# Edits to a minibinder against 4-phosphoerythronate dehydrogenase

Target, 4-phosphoerythronate dehydrogenase: MSKIVILESLGISAEELAARKAPFEAQGHTFAEFARSTDPAVLADEAKDADALILANMPLPGAVIEGCDKLKFIDVAFTGVDHIGLDAARAKGITVSNASGYSNEAVAELVLGMALSLSRNLTAVEQRCRDGKTKDGLVGFELAGKTVGIVGLGKIGSRTAELFHALGCPILAHSRTVHADAPDYVRQVSLEDLLAQSDLVVLHCPLNDSTRGMINAEKLAMMKSTALLINVARGPVVVAGDLADALDQGVIAGAGIDVFDKEPPLDAGEPLLHCKNCLVTPHVAFATRESMTLRAEIVFDNLAAWLAGHPKNVVL

Starting binder: SFLPKFEKDGNTYVLKLFFLEDDGSYRIYKFTYTFSDDGSFVLDFAYIYRASDGSAFRYKATYRYER

Modelled complex:
């Protein structure tokens, strides 16, 4: 018998949540559910007696994990796990699973939407009809035939590559290790070659010591002056001030940014809110009805697998 | 360190120069030459200097050259 604590909403209805809990409750397991909190004392009280925790993108500090004497499993309803105090989890022998694959379609489709919005000037041209004006000065360009560079060739990056390949885009990719199973249409290159050759650069890499600040002024200068940068990975992969400088001075042509150094709501001083040609969205790449349902399915499948002694989607 | 980049698209030629100093300060120069059929051209110049203390200087100018 295990106590499972859900520390924040999974974005599904009460009816769906009840249905997904029922098989576990029938086996004698218990659930407690709480609203999202940023207060470590609240989290410590909510989590203290849990055998397993379920959460999404809410920060879970290592100090809270350190106070969990019974905790054996953390089930993250998100792909990235950098918001989890992983050093504390590792030190306590806690298994951590993620919701790998839940947002592959949603994130790849937002990248496509951002790319089309930027290439076709959608924000500006949509306003032209309302203002009684024309397309004058807003001729766009086609994505077909443009080289797309994918930084990070995991499940999401591979889906993004597939979508742009279907549009007729040559695909370059870069990751720390060569992916022997990549499709034949993906040419794996160095980061510098990818930046120099791509018309669109899409970031899908995790945040770690090797990727923090990876896209800085020097890297941006390697890009084509006509190139677009899309970040749907993690904000700190890009040096925000350097990107704002590059956009304002035309070092690159534009950017689509869904992630920031601070999780939205953003400070009014965020440089990417005040530079030219930067399409910004408030961390919504994952946020579709389909992805919310799928991540709940994956999270409860992860829980069942862990309880059976065969944990899946393990990242720690 | 020093990084040049040259680009060509139709009648437009872009040269970008990136300089990084030991103290972390950097400069980017961008020269954009747009040629007309008569051999005249426009130079659009953009520049940023980012000092090691985080302060910045930016400059843009357009120069016109007749054949």
């Amino acid at each position: 018998m295990s106590k499972i604590v859900i520390l924040e909403s999974l974005g599904i209805s009460a009816e769906e949540l009840a249905a997904r809990k029922a098989p576990f409750e029938a086996q004698g397991h218990t659930f407690a559910e709480f609203a999202r909190s940023t207060d470590p004392a609240v989290l410590a009280d909510e989590a203290k007696d849990a055998d397993a925790l379920i959460l999404a993108n809410m920060p879970l500090p290592g100090a809270v994990i350190e106070g969990c004497d019974k905790l054996k499993f953390i089930d993250v309803a998100f792909t990235g796990v950098d918001h989890i105090g992983l050093d504390a989890a590792r030190a306590k022998g806690i298994t951590v699973s993620n919701a790998s694959g839940y947002s592959n379609e949603a994130v790849a489709e937002l990248v496509l939407g951002m790319a089309l919005s930027l290439s076709r000037n959608l924000t500006a041209v949509e306003q032209r009809c309302r203002d009684g004006k024309t397309k004058d000065g807003l001729v766009g360009f086609e994505l077909a035939g443009k080289t797309v560079g994918i930084v990070g060739l995991g499940k999401i990056g591979s889906r993004t590559a597939e979508l742009f390949h279907a549009l007729g885009c040559p695909i370059l990719a870069h990751s720390r290790t060569v992916h022997a199973d990549a499709p034949d249409y993906v040419r794996q290159v160095s980061l510098e070659d990818l930046l120099a050759q791509s018309d669109l650069v899409v970031l899908h890499c995790p945040l770690n010591d090797s990727t923090r600040g990876m896209i800085n002024a020097e890297k941006l200068a390697m890009m084509k002056s006509t190139a677009l940068l899309i970040n749907v990975a993690r904000g700190p992969v890009v040096v925000a001030g350097d990107l704002a400088d590059a956009l304002d001075q035309g070092v690159i042509a534009g950017a689509g940014i869904d992630v920031f150094d601070k999780e939205p709501p953003l400070d009014a001083g965020e440089p990417l809110l005040h530079c030219k040609n930067c399409l910004v969205t408030p961390h919504v790449a994952f946020a579709t009805r389909e992805s919310m349902t799928l991540r709940a399915e994956i999270v409860f499948d992860n829980l069942a697998a862990w309880l059976a002694g065969h944990p899946k989607n393990v990242v720690l | 360190s020093f990084l040049p980049k040259f680009e060509k698209d139709g009648n437009t030629y872009v040269l970008k120069l990136f300089f990084l100093e030991d103290d972390g300060s950097y400069r980017i120069y961008k020269f954009t030459y747009t040629f007309s059929d008569d051999g005249s051209f426009v130079l659009d110049f953009a520049y940023i200097y980012r000092a090691s203390d985080g302060s910045a200087f930016r400059y843009k100018a357009t120069y016109r050259y007749e054949r």

All structures and binding outcomes were predicted rather than measured.

## Variant 1

The binder's edits were V to F at position 14, Y to E at position 47 and K to M at position 60. V14 had grazed target S225, the Y47 backbone had hydrogen-bonded to target Q249, and K60 had bonded to the target's D248 backbone, near K276. The predicted consequence was much worse binding. No reliable pose emerged to explain why, and the starting design remained the running best.

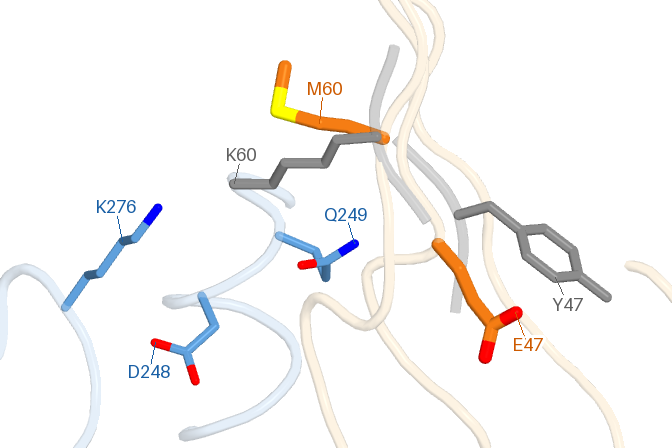
Edits K to M at position 60 and Y to E at position 47 (old side chains gray, new orange), overlaid on the earlier pose beside target D248, Q249 and K276 (blue). In every panel, a dashed line is a polar contact in that particular model; the text goes by what most predictions agree on, which may be fewer bonds.

## Variant 2

This variant combined E to M at position 7 with Y to N at position 47. E7, on strand 1, had rested against target K224 and hydrogen-bonded to S225; binder Y47 had bonded to target Q249. Carrying these edits, the modelled complex appeared far less stable than the running best. Its pose was uncertain, though methionine could not supply glutamate's side-chain hydrogen bonds.

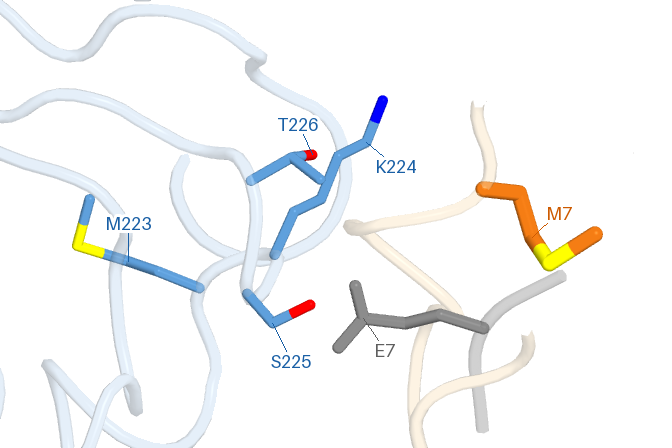
E to M at position 7, overlaid near target K224 and S225.

## Variant 3

The edits were L to Y at position 20 and R to E at position 58. L20 had brushed target E218, and R58 had formed salt bridges with target D245 and D248. Under these edits, predicted affinity fell sharply. No dependable pose resulted, but repulsion between glutamate and those aspartates was a plausible cause.

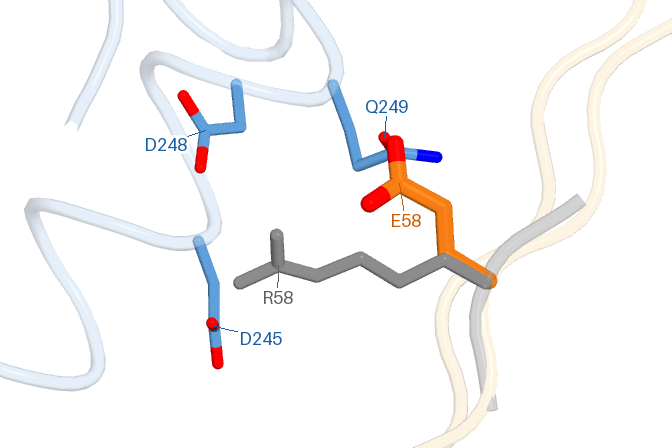
R to E at position 58, overlaid near target D245 and D248.

## Variant 4

E to Q at position 7 accompanied R to Q at position 50. E7 had bonded to target S225, and R50 had formed a salt bridge with target D245. With both charges removed, the modelled complex seemed much more loosely bound. Its geometry was unresolved; losing the salt bridge may have contributed.

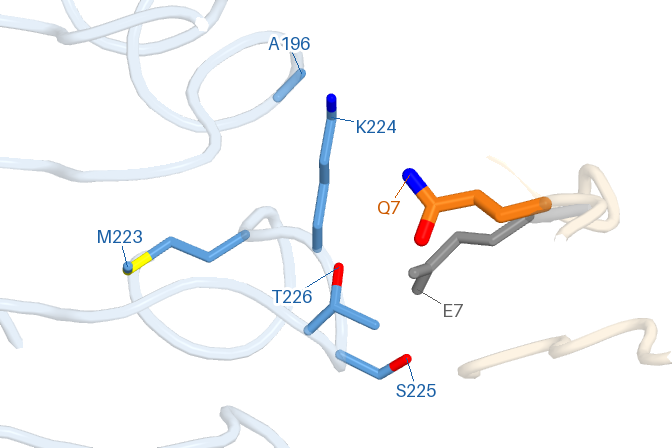
E to Q at position 7, overlaid near target K224 and S225.

## Variant 5

The edits were L to R at position 20 and K to Y at position 60. L20 had lain beside target E218; K60 had contacted target D248 and Q249, close to the like-charged K276. This binder was a stronger predicted hit than the running best, and replaced it.

R20 formed a salt bridge with target E218, while Y60 packed against and hydrogen-bonded to target Q249. Elsewhere, binder K5 lost its bond to target A196, and binder R58 its packing against target Q249. Adding a charge pair and relieving lysine repulsion may both have helped, but neither edit was isolated.

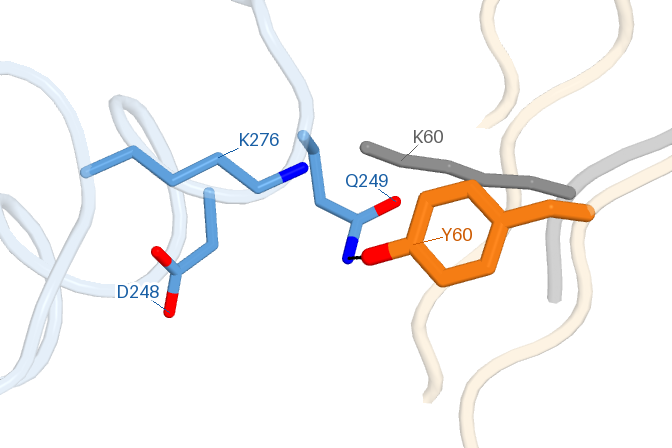
K to Y at position 60, with target D248, Q249 and K276.

## Variant 6

E to Q at position 7 was paired with K to Q at position 16. E7 had contacted target K224 and S225, and K16 had bonded to the target backbone at M223 and V251. These edits were predicted to worsen binding and were dropped. Q7 kept glutamate's contacts, whereas Q16 traded its backbone partners for target A221, and binder L3 and K5 shifted their contacts. This suggested that losing K16 mattered, without excluding a role for E7's charge.

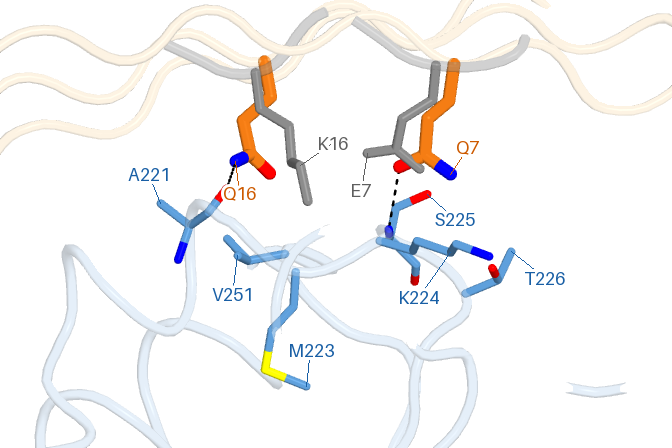
E to Q at position 7 and K to Q at position 16, with target A221, M223, S225 and V251.

## Variant 7

The edits were E to M at position 7 and Y to E at position 47. E7 had bonded to target S225, while Y47 by now only skimmed target Q249. Carrying them, the modelled complex appeared far less stable than the running best. It had no trustworthy pose, so lost hydrogen bonding at position 7 remained only a possible cause.

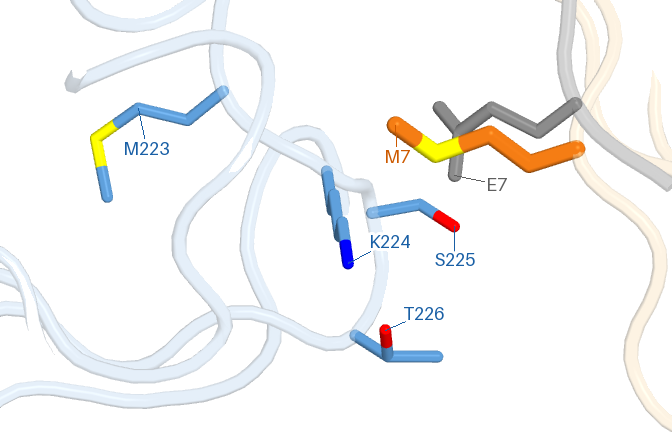
E to M at position 7, with target K224 and S225.

## Variant 8

Strand 1 received K to R at position 5 and E to V at position 7. K5 had bonded to the target's M222 backbone, and E7 to target S225. Under these edits, predicted affinity dropped steeply. The binder could not be placed reliably; valine's short, nonpolar side chain probably suited this polar loop poorly.

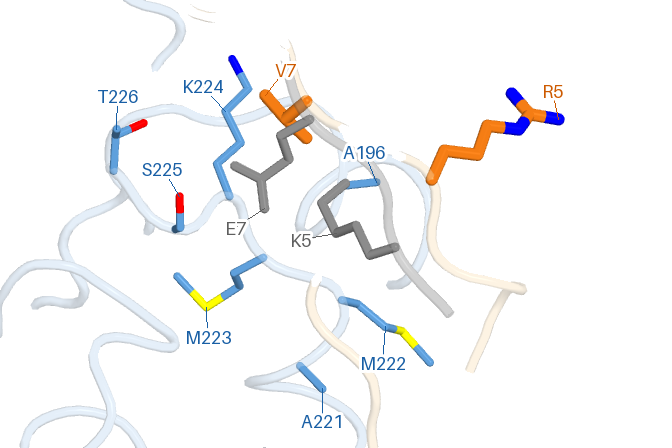
K to R at position 5 and E to V at position 7, overlaid near target M222 and S225.

## Variant 9

The edits were K to R at position 5, D to H at position 9 and I to F at position 28. K5 had contacted target M222 and M223, D9 had lacked a steady partner, and I28 had touched target V251. With these edits, the modelled complex seemed more tightly bound, and the variant became the running best.

R5 bonded to the target backbone at A196 and M222, and H9 met target T226. F28, on strand 3, reached target A217, A221, D245, A246 and V251. Its larger ring plausibly filled space over the small alanines, although credit could not be divided among the edits.

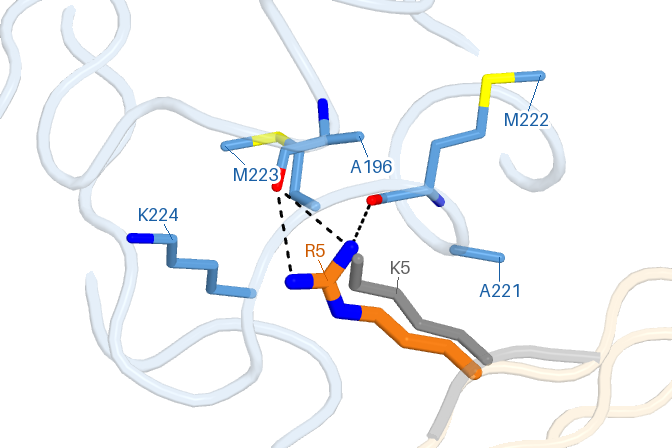
K to R at position 5, with target A196, M222, M223 and K224.

## Variant 10

This variant carried H to Y at position 9, F to R at position 18 and R to K at position 50. H9 had touched target T226, F18 had covered target A217, E218 and A221, and R50 had paired with target D245. Predicted binding worsened greatly. No clear pose emerged, but placing a charge over the alanines may have been costly.

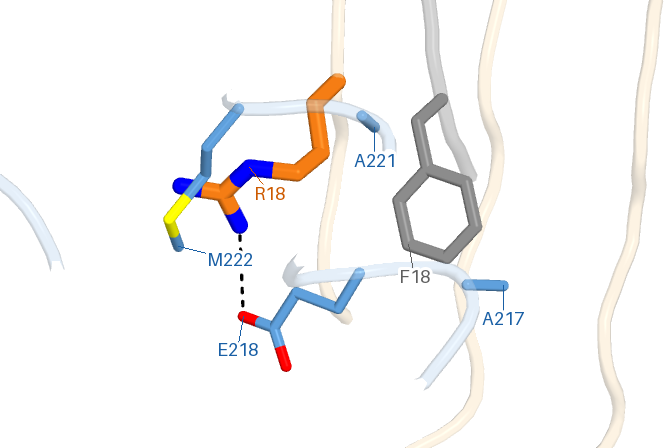
F to R at position 18, with target A217, E218 and A221.

## Variant 11

The edits were L to E at position 3 and E to N at position 7. L3 had lain against target E218 and M222, and E7 had bonded to target S225. Carrying them, the modelled complex appeared much less stable than the running best. Contacts were unresolved; repulsion from target E218 and asparagine's shorter reach were possible causes.

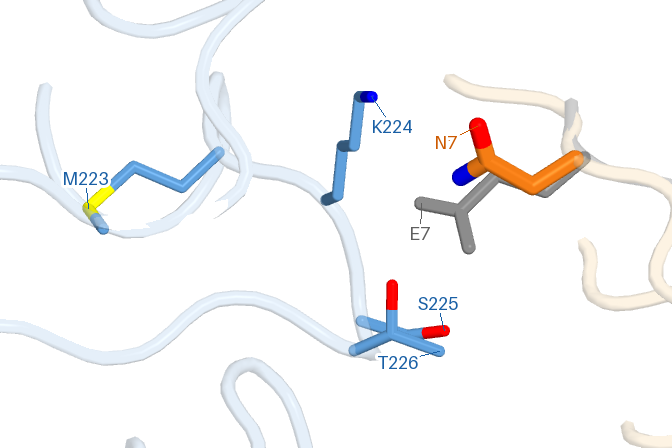
E to N at position 7, overlaid near target K224 and S225.

## Variant 12

L to R at position 3 accompanied R to D at position 5. L3 had touched target E218 and M222; R5 had bonded to the target's A196 and M222 backbone. Under these edits, computed affinity went far down. The pose was uncertain, though aspartate would not be expected to replace arginine as a donor to backbone carbonyls.

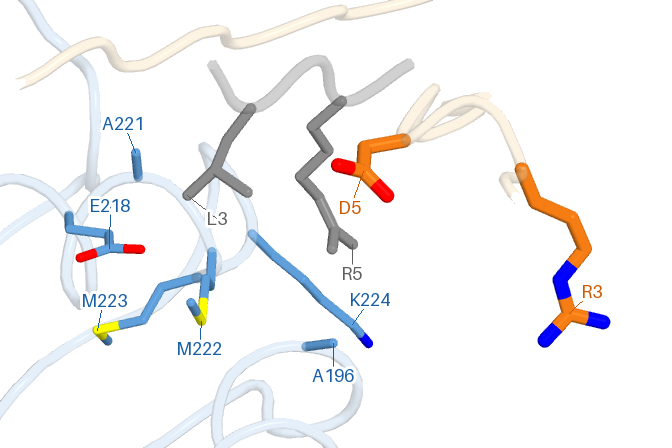
R to D at position 5 and L to R at position 3, with target A196, E218 and M222.

## Variant 13

The edits were E to I at position 7, F to H at position 18 and R to K at position 50. The old residues had engaged the target's S225 loop, A221 helix and D245, respectively. With these edits, the modelled complex seemed far more loosely bound. Lacking a credible pose, the loss could not be traced to any one site.

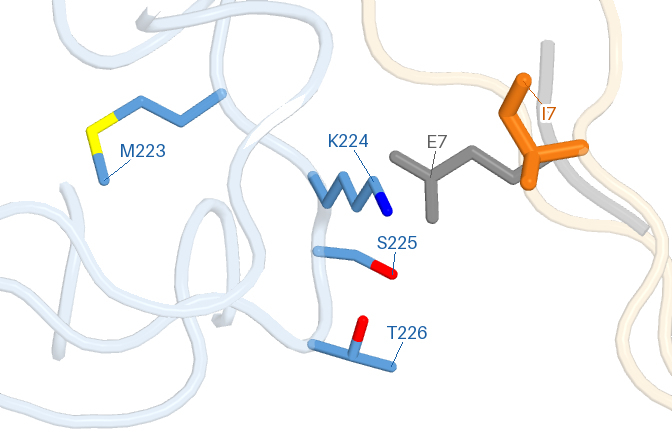
E to I at position 7, overlaid near target K224 and S225.

## Variant 14

This variant combined F to L at position 18, Y to F at position 26 and I to T at position 48. F18 had covered target A217 and A221, Y26 had hydrogen-bonded to target D242 and D245, and I48 had touched target D245 and Q249. The binder was a much weaker predicted hit than the running best. Its placement was unclear, but the missing hydroxyl and smaller side chains could each have contributed.

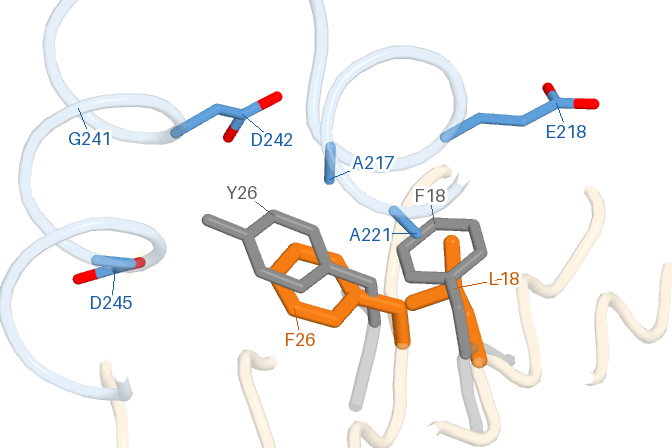
Y to F at position 26 and F to L at position 18, with target A217, A221, D242 and D245.

## Variant 15

The edits were Y to F at position 33 and Y to F at position 47. Y33 had made no lasting target contact, and the Y47 backbone had bonded to target Q249. Predicted binding held about level, and the running best was retained. F33 likewise lacked a partner and F47 kept the backbone bond, suggesting that neither hydroxyl was needed.

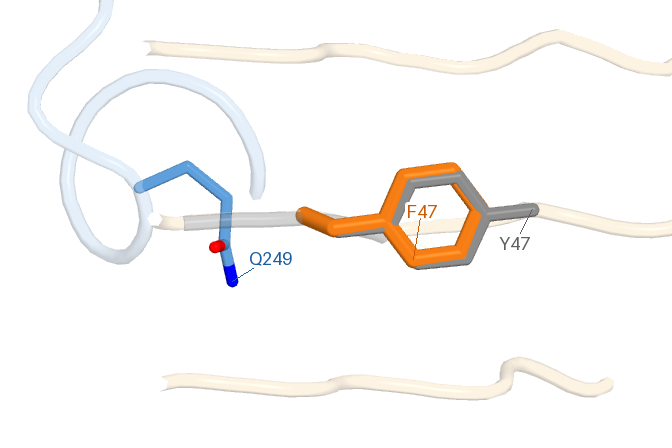
Y to F at position 47, with target Q249.

## Variant 16

This variant carried R to M at position 5, Y to N at position 26 and A to S at position 46. R5 had bonded to target A196 and M222, Y26 to target D242 and D245, and A46 had grazed target Q249. The modelled complex appeared far less stable than the running best. No reliable pose was found; lost hydrogen bonds at positions 5 and 26 were a plausible reason.

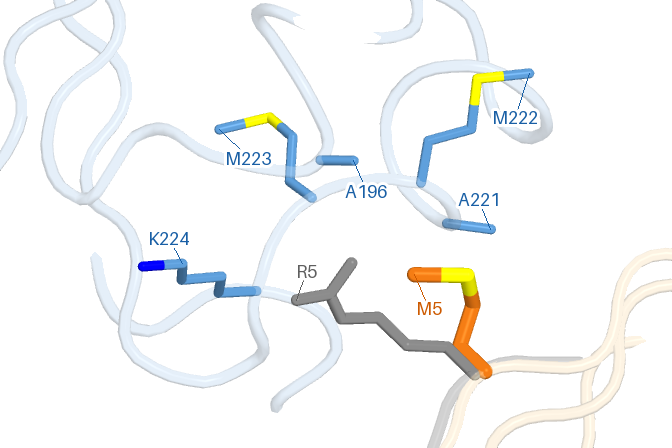
R to M at position 5, with target A196 and M222.

## Variant 17

The edits were L to F at position 3 and F to M at position 18. L3 had touched target E218 and M222, and F18 target A217, E218 and A221. Under these edits, predicted affinity fell sharply. Both new residues kept the same partners, so the contacts did not explain the loss.

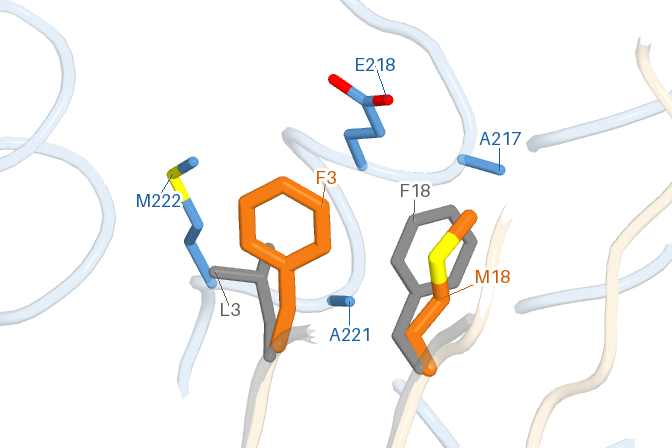
F to M at position 18 and L to F at position 3, with target A217, E218, A221 and M222.

## Final design and target preferences

Variant 9 was the best overall and was predicted to bind far better than the start. It added R5, H9 and F28 to the R20 and Y60 of variant 5.

Final binder: SFLPRFEKHGNTYVLKLFFREDDGSYRFYKFTYTFSDDGSFVLDFAYIYRASDGSAFRYYATYRYER

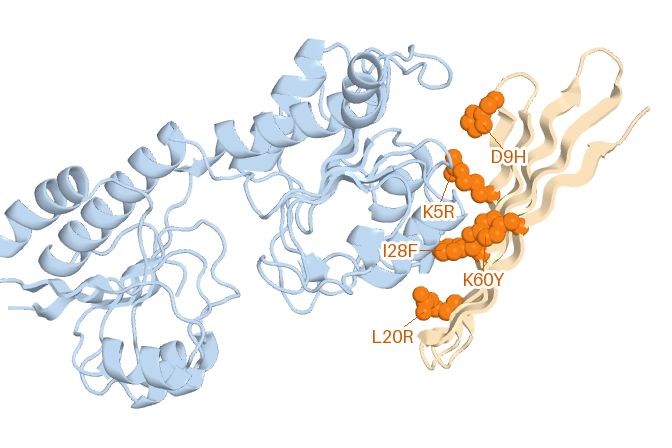
The final complex, with the target pale blue, the binder pale orange and side chains differing from the start as orange spheres.

The predictions favored a binder sheet with a hydrophobic centre: aromatic F18 and F28 over target A217 and A221, flanked by aliphatic L3 and I48 on the binder. Polar binder residues held the surroundings, with R5, K16 and K30 donating hydrogen bonds to the target backbone and E7 engaging target S225. Acidic target residues were met by binder R50, the Y26 hydroxyl and R20, whose partner in the final model was target D242 rather than E218. Near target Q249 and K276, the favored design carried neutral Y60, and binder position 47 accepted either tyrosine or phenylalanine.

The predictions disfavored variants that replaced binder L3, E7, K16, F18, Y26 or R50, put acidic side chains opposite target acids, or removed the basic donor at position 5. Because every variant combined edits, these position-specific preferences remained inferences.